Side-chain swaps in a minibinder against a Paramecium EF-hand protein

The target is an EF-hand domain-containing protein from Paramecium, possibly one domain of it: MGCGAQKNSACLNEKLRAKALEIFRRIDINNSGSIDKDETQKFWKTNFAKVNTQALFNAVDFDKSGQISEDEWMAFWEIVKKSGYTDKEISEELDNLMEGKAWVQFRKVDEFVKRDQQRKNSQVQQIVKQNSKRKSLVQQQQSFHQE

The starting design is a minibinder of 74 residues: NRLRGLSAREFRRVVRRFLIRQEGRESVEYMEDDLTKREAYEYAEQAYHHYRLPMSEGERRRFRRFLRELRRAL

The predicted pose of the binder on its target:
Amino acid sequence: MGCGAQKNSACLNEKLRAKALEIFRRIDINNSGSIDKDETQKFWKTNFAKVNTQALFNAVDFDKSGQISEDEWMAFWEIVKKSGYTDKEISEELDNLMEGKAWVQFRKVDEFVKRDQQRKNSQVQQIVKQNSKRKSLVQQQQSFHQE
Amino acid sequence: NRLRGLSAREFRRVVRRFLIRQEGRESVEYMEDDLTKREAYEYAEQAYHHYRLPMSEGERRRFRRFLRELRRAL
Repeated sequence: MGCGAQKNSACLNEKLRAKALEIFRRIDINNSGSIDKDETQKFWKTNFAKVNTQALFNAVDFDKSGQISEDEWMAFWEIVKKSGYTDKEISEELDNLMEGKAWVQFRKVDEFVKRDQQRKNSQVQQIVKQNSKRKSLVQQQQSFHQE
Repeated sequence: NRLRGLSAREFRRVVRRFLIRQEGRESVEYMEDDLTKREAYEYAEQAYHHYRLPMSEGERRRFRRFLRELRRAL
């Protein structure tokens, strides 16, 4: 089941959700509700920005559209939690991002998504669907068919 | 500190070699050929933060020691 308003140990708590959303809003400087690679690359002020941006999009851009919606961003952090990272680890990485540090490589997430792609009932698709603020039949169908 | 007195080019080569050995060629794919010493150090520092979660504690200590050596040579 999803992570809506329910409290359980597998769901991202509201404090961590707020931190993740704040970072998204800082990247989305034109407040469009989505981010592309050009906006994201400007978030970092170092020569590592292209590496950070590529890694972020590889991890978060589930439909490979070249844009990340707020719903996909929040779903990613729910997947980080479900992959076995603790609240403390997630909070530290969100704080690191706010300080301008690099996008961290979340190996457990890569393993989770890979295993999930081999299943009939995708948990990734369910989490993305439950975080969606807009119902998009194309996104829902595309996520559902990535099994 | 063996890194004091290196040219910027030599400094970049030291950074590139360490990163390739530790994290592979992908880690330096976007490392520009004309970085200053400080920019190369900053690249290495970002790479540490990027890769640190998969690292063992020994690997983290070794990488942090490398960063300190680089910083002292700026």

All structures and changes in binding described here are computed, and none is measured in the lab.

The binder meets the target mainly through its second helix. Binder Tyr43, Gln46, Ala47 and His50 gather around target Phe48, and His50 also hydrogen-bonds to the backbone of a target loop at Trp103 and Gln105. Binder His49, Tyr51 and Leu53 lie along that loop, while Arg52 forms a salt bridge with target Glu93 and Pro54 rests against target Arg107. From a binder loop, Tyr30 touches target Lys50 and Val51, and Leu35 touches target Asn47. Each design is made from the best one so far, called the baseline, and compared with it.

1. Glu32→Asp, in the binder loop, increases predicted affinity. The glutamate has no lasting contact with the target, whereas the aspartate sits against target Asn47 and forms hydrogen bonds with it, including a backbone bond. Both side chains are acidic, so the gain probably comes from geometry: the shorter one has less freedom and may hold its carboxylate where the asparagine can meet it. This design becomes the baseline.

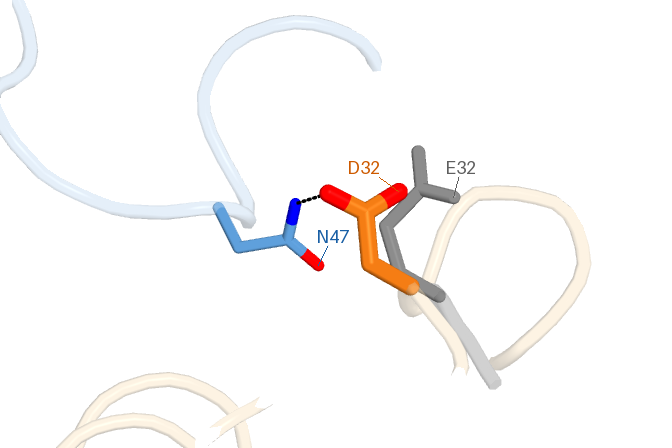
Glu32→Asp beside target Asn47, with the old side chain in gray, the new one in orange and the target residue in blue. In every panel, a dashed line is a polar contact in that particular model; a bond that most other predictions lack is treated as absent in the text.

2. Leu35→Gly + Arg52→Lys, in the loop and second helix, decreases predicted affinity sharply. The binder can no longer be placed reliably, so only the old contacts offer clues. Glycine removes the side chain that touches target Asn47 and loosens the backbone, while lysine keeps the charge facing target Glu93 but has less reach than arginine. Either swap could be responsible, and neither is kept.

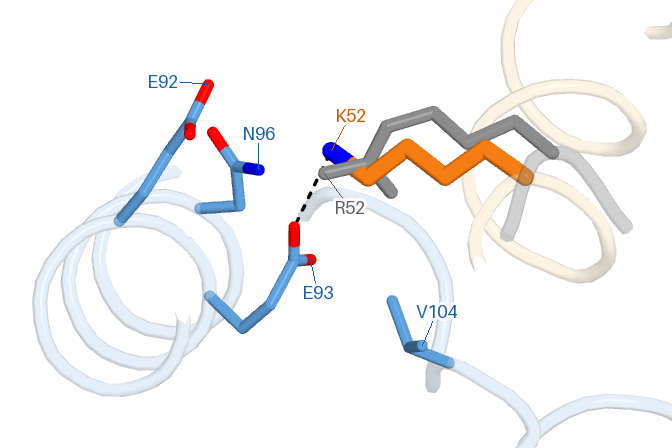
Arg52→Lys with target Glu92, Glu93, Asn96 and Val104.

3. With Tyr43→Gln in the second helix, predicted affinity decreases greatly. Tyrosine lies against target Asn47 and Phe48, and the glutamine design has no dependable binding arrangement. A flexible amide is probably a poor substitute for a broad aromatic face beside a phenylalanine. The baseline keeps Tyr43.

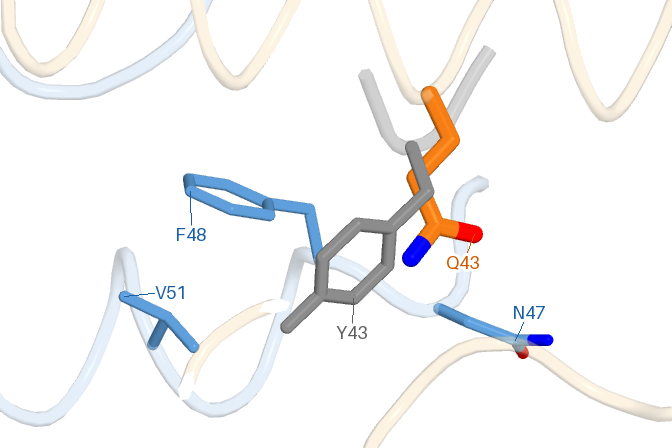
Tyr43→Gln with target Asn47, Phe48 and Val51.

4. His49→Arg, farther along that helix, brings a large decrease in predicted affinity. Histidine, which is usually neutral, rests against target Lys101. Arginine would bring a positive charge next to that lysine, making repulsion a plausible cause, although the new complex is too uncertain to show it. The swap is dropped.

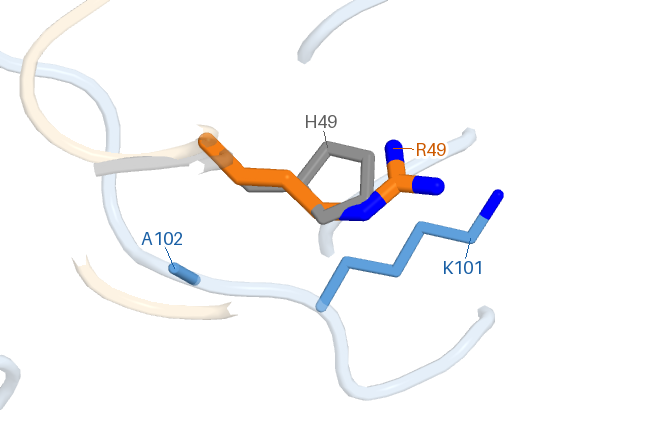
His49→Arg with target Lys101 and Ala102.

5. Tyr43→Ile + Arg52→Glu, both in the second helix, decreases predicted affinity steeply and leaves the binder's position unresolved. Isoleucine is hydrophobic but lacks the ring that meets target Asn47 and Phe48. Glutamate puts a like charge where arginine pairs with target Glu93. Both changes look unfavorable, but their effects cannot be separated, and the baseline stands.

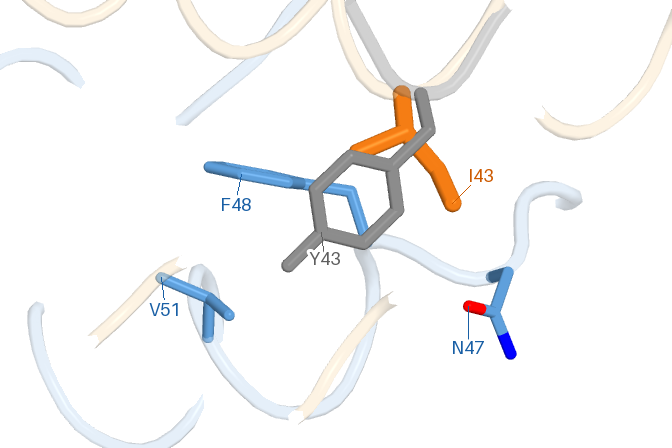
Tyr43→Ile laid onto the earlier design's pose, with target Asn47, Phe48 and Val51.

6. Gln46→Asn shortens a second-helix side chain by one carbon, and predicted affinity decreases sharply. Glutamine touches target Thr46, Phe48 and Ala102 and hydrogen-bonds to Asn52 and the Gly100 backbone. Asparagine retains only the Asn52 bond. Binder Tyr30 also loses target Lys50, and binder Asp32 loses its hydrogen bonds to target Asn47. The amide apparently needs the extra reach, and Gln46 stays.

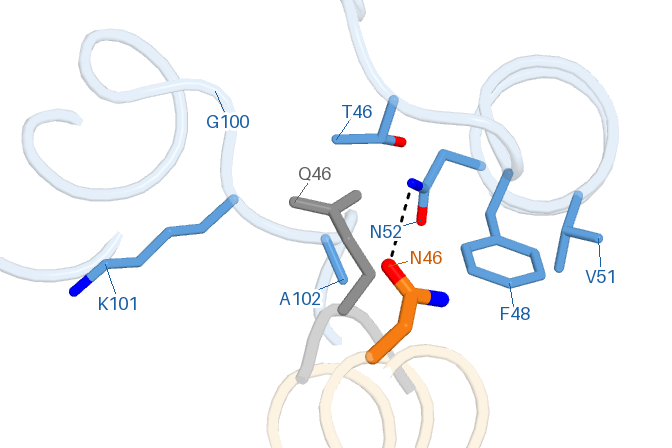
Gln46→Asn among target Thr46, Phe48, Asn52, Gly100 and Ala102.

7. Gln46→Asn + His49→Glu decreases predicted affinity, though less than Gln46→Asn alone. Asn46 again keeps only its bond to target Asn52, and the binder loop loses contacts at Tyr30 and Asp32. Glu49 trades histidine's contact with target Lys101 for contact with Ala102 and a hydrogen bond to its backbone. Binder Glu42 and Leu53 pick up target Phe48 and Glu93, respectively. Glu49 thus seems to offset part of the loss, but neither swap is carried forward.

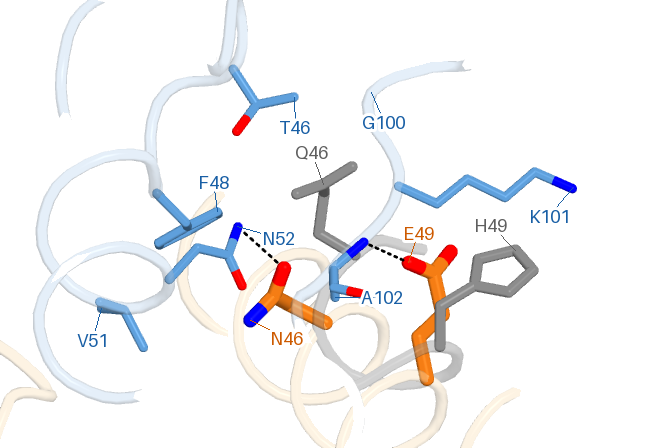
Gln46→Asn + His49→Glu with target Phe48, Asn52, Gly100, Lys101 and Ala102.

8. For Tyr43→Met + His49→Glu, the decrease in predicted affinity is large. No trustworthy complex emerges to show what replaces the old contacts with target Asn47, Phe48 and Lys101. Since Glu49 appears helpful in design 7, suspicion falls on the exchange of a rigid ring for flexible methionine, although that swap is not made alone. The baseline is unchanged.

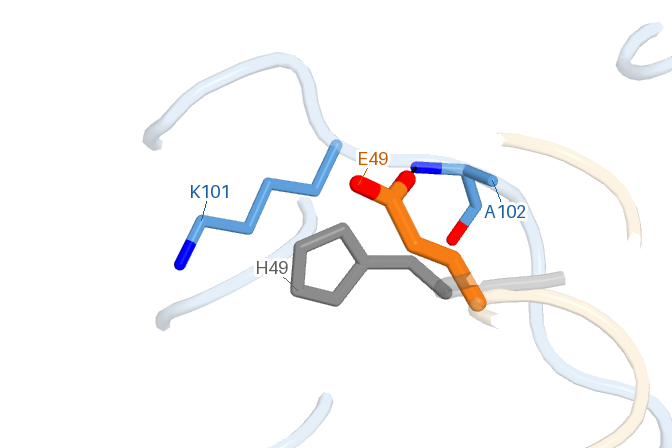
His49→Glu with target Lys101 and Ala102.

9. Asp32→Gln, back in the loop, decreases predicted affinity. The longer, neutral side chain gives up aspartate's contact and hydrogen bonds with target Asn47 and finds no stable partner. Binder Gln46 gains a hydrogen bond to target Thr46, evidently too little to compensate. Glutamine behaves like the original glutamate, suggesting that long, flexible side chains fit this spot poorly. Asp32 remains.

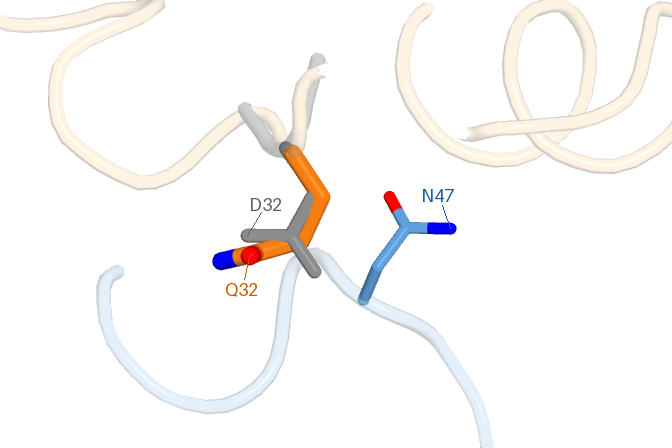
Asp32→Gln beside target Asn47.

10. Asp32→Ser + His49→Phe produces a steep decrease in predicted affinity. Serine fails to hold target Asn47, so being short and polar does not appear sufficient at position 32. Phenylalanine still leans on target Lys101 but lacks histidine's polar ring nitrogens. The visible loss is in the binder loop, yet either swap may contribute, and both are discarded.

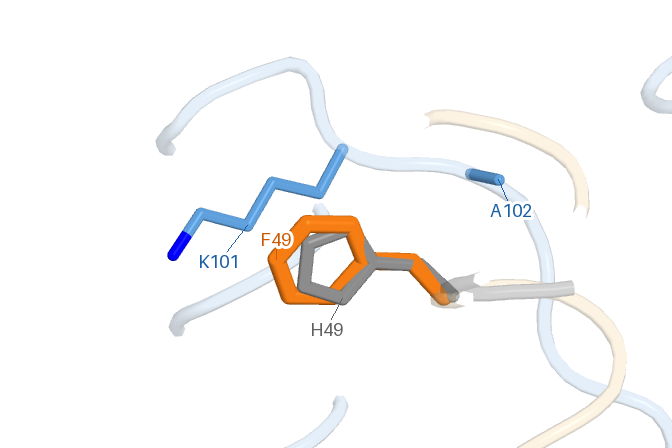
His49→Phe with target Lys101 and Ala102.

11. Tyr30→Glu + His50→Met, in the loop and second helix, leaves predicted affinity about the same. Glu30 still touches target Lys50 and Val51. Met50 loses histidine's hydrogen bond to the target Trp103 backbone, but stays against Phe48 and Trp103, adds Val51, Asn52 and Ala55, and keeps the main-chain bond with Gln105. Target Asn47 parts from binder Asp32 and gains a backbone hydrogen bond with binder Glu39. Gains and losses may cancel, and the baseline is retained.

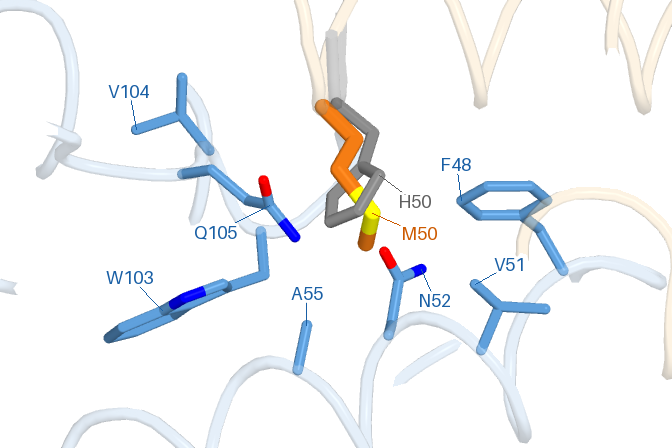
His50→Met among target Phe48, Val51, Asn52, Ala55, Trp103 and Gln105.

12. With Tyr30→His + Gln46→Glu, predicted affinity decreases greatly, and the binder has no clear placement. Histidine offers target Lys50 and Val51 a smaller ring. Glutamate matches glutamine's length but cannot donate a hydrogen bond to the backbone of target Gly100, and it brings a charge close to Phe48. That is a plausible cause, though the pair does not isolate it. Neither swap is kept.

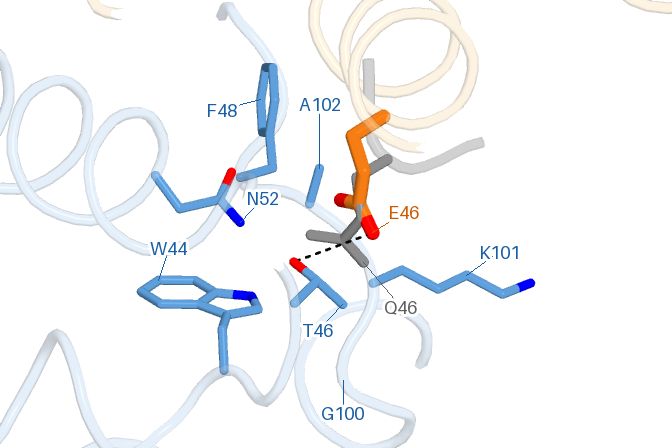
Gln46→Glu among target Trp44, Thr46, Phe48, Asn52, Gly100 and Ala102.

13. Tyr43→Leu decreases predicted affinity by a wide margin. Without the ring against target Asn47 and Phe48, the modelled complex again becomes unreliable. Polar glutamine and nonpolar leucine both fare badly as single swaps, which suggests that this site depends on tyrosine's size and flat shape more than on hydrophobicity alone. Tyr43 stays.

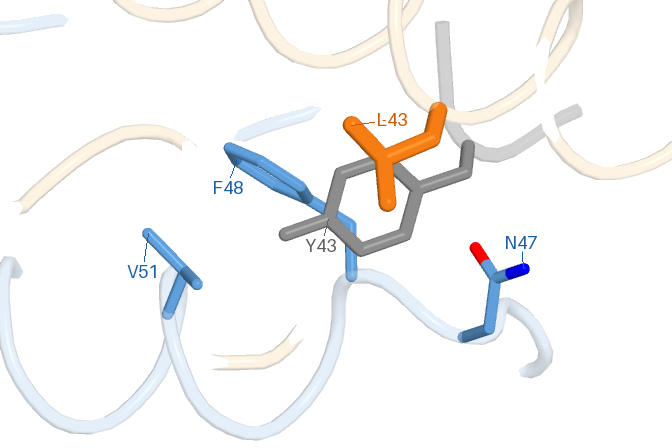
Tyr43→Leu with target Asn47, Phe48 and Val51.

14. Glu23→Phe, in the first helix, increases predicted affinity. Neither side chain makes persistent contact with the target. Elsewhere, binder Leu53 gains contact with target Tyr85, and binder Pro54 with target Gln105. Replacing a charge with an aromatic ring may alter how the binder settles, but the contacts do not reveal how. This design becomes the baseline, carrying Phe23 and Asp32.

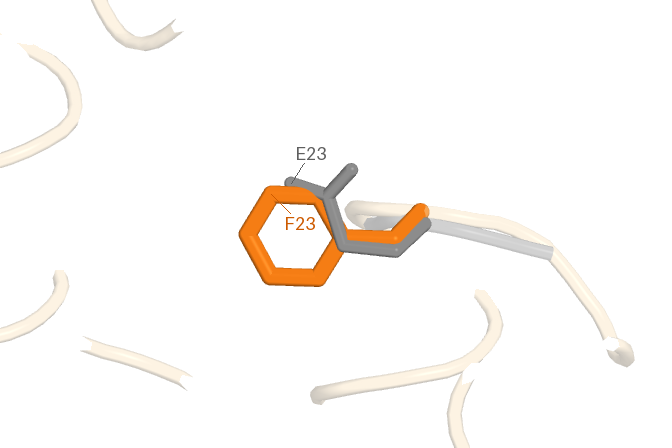
Glu23→Phe, with no target residue close enough to be drawn.

15. Tyr43→Ala + Leu53→Met, both in the second helix, gives a large decrease in predicted affinity and no credible bound arrangement. Alanine leaves only a methyl group where tyrosine meets target Asn47 and Phe48. Methionine replaces a branched side chain nestled against target Tyr85, Val104 and Phe106. Earlier designs suggest that losing Tyr43 is enough to explain the result, so Met53 cannot be judged. Both swaps are dropped.

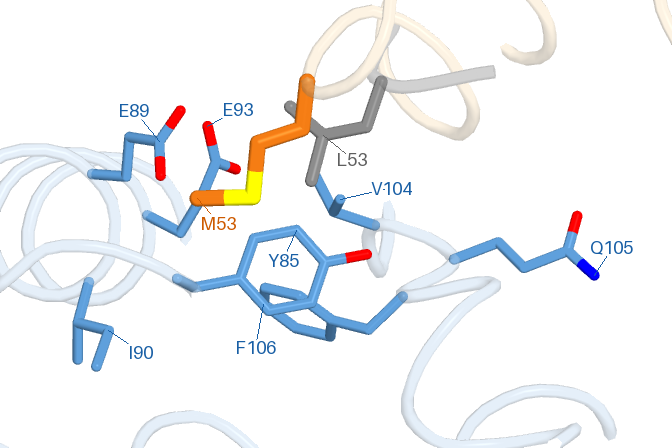
Leu53→Met among target Tyr85, Ile90, Glu93, Val104 and Phe106.

16. After Tyr30→Met + Arg52→Thr, predicted affinity decreases sharply. Methionine preserves the loop's contacts with target Lys50 and Val51. Threonine, short and uncharged, touches target Val104 but cannot replace the salt bridge to Glu93. That lost charge pair is the likelier cause, although a contribution from Met30 cannot be excluded. The baseline holds.

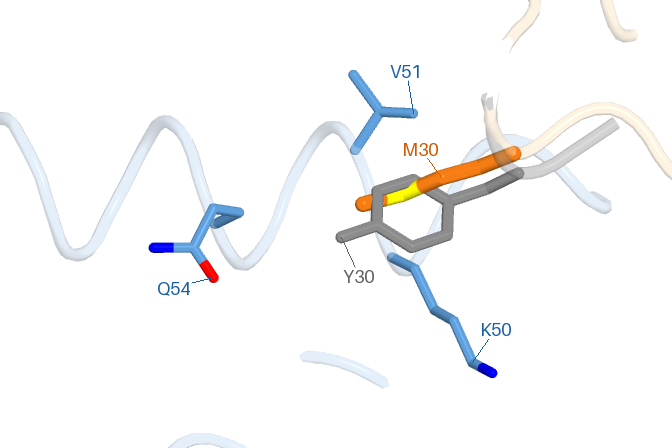
Tyr30→Met with target Lys50, Val51 and Gln54.

17. Asp32→Pro + Pro54→Arg, in the loop and second helix, increases predicted affinity. Pro32 stays against target Asn47 without aspartate's hydrogen bonds, and its ring may stiffen the loop. Where Pro54 only touches target Gln105, Arg54 also hydrogen-bonds to it, lies along Arg107 and forms a salt bridge with Asp110. Binder His50 gains a hydrogen bond to target Gln105, while binder Gln46 exchanges its bonds to target Asn52 and Gly100 for a bond to the Ala102 backbone. The credit belongs to the pair, and both swaps enter the baseline.

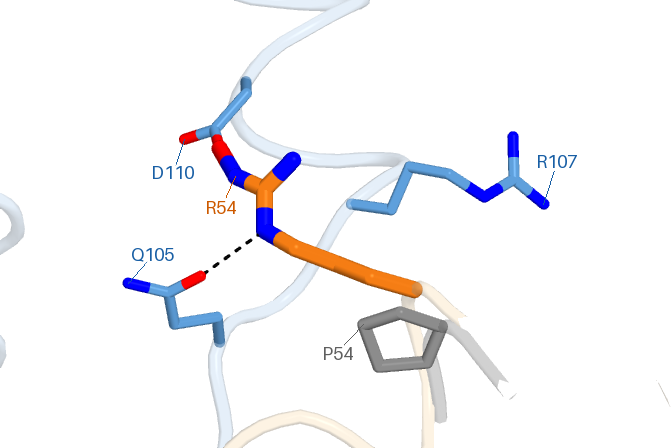
Pro54→Arg with target Gln105, Arg107 and Asp110.

18. With Arg54→Met, predicted affinity is essentially unchanged. Methionine still lies against target Gln105 and Arg107 but loses the Gln105 hydrogen bond and the Asp110 salt bridge, and binder Tyr51 loses touch with target Gln105. Arginine's polar bonds therefore seem dispensable, and whatever this position contributes may come from a long side chain covering the surface. The baseline keeps Arg54.

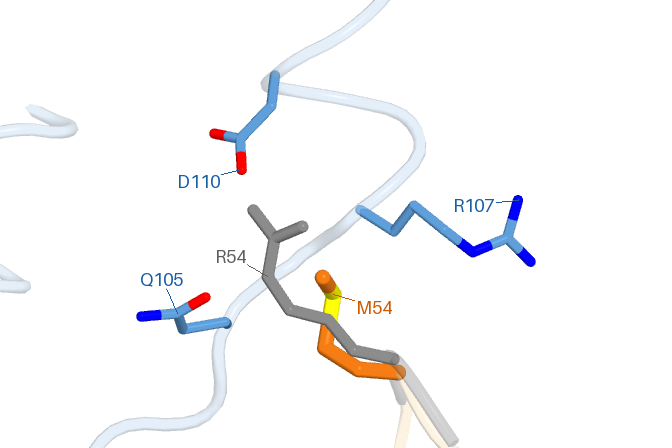
Arg54→Met with target Gln105, Arg107 and Asp110.

The best overall is design 17, which differs from the start by Glu23→Phe + Glu32→Pro + Pro54→Arg. Its predicted affinity is far higher than the starting design's, and its interface is modelled with confidence.

Its sequence is: NRLRGLSAREFRRVVRRFLIRQFGRESVEYMPDDLTKREAYEYAEQAYHHYRLRMSEGERRRFRRFLRELRRAL

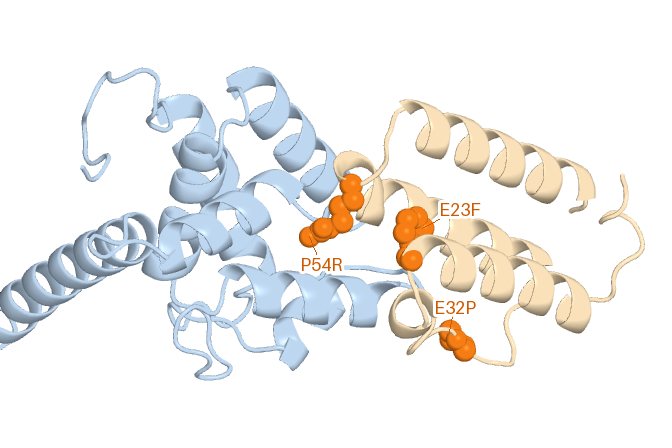
The whole final complex, with the target in pale blue, the binder in pale orange and the side chains that differ from the start as orange spheres.

Against this target, the predictions favor a binder helix that fits around target Phe48 and follows the target loop from Gly100 to Phe106. Binder position 43 favors the tyrosine ring, since every design without it fares far worse, and position 46 favors an amide with glutamine's reach. Binder Arg52 appears important opposite target Glu93, although it is only ever replaced alongside another swap. Binder Leu53 supplies a nonpolar side chain for target Tyr85, Val104 and Phe106. Position 50 suits a side chain that reaches target Phe48 and Trp103, either histidine or, alongside Glu30, methionine.

The predictions allow more choice around this core. At binder position 32 they favor a compact residue that stays against target Asn47, either aspartate or, together with the swap at 54, proline. At 54, long arginine and methionine side chains serve about equally, and phenylalanine at 23 helps without steadily touching the target. They disfavor smaller, nonaromatic residues at 43, a shorter amide at 46, arginine at 49 beside target Lys101, and long, flexible side chains at 32.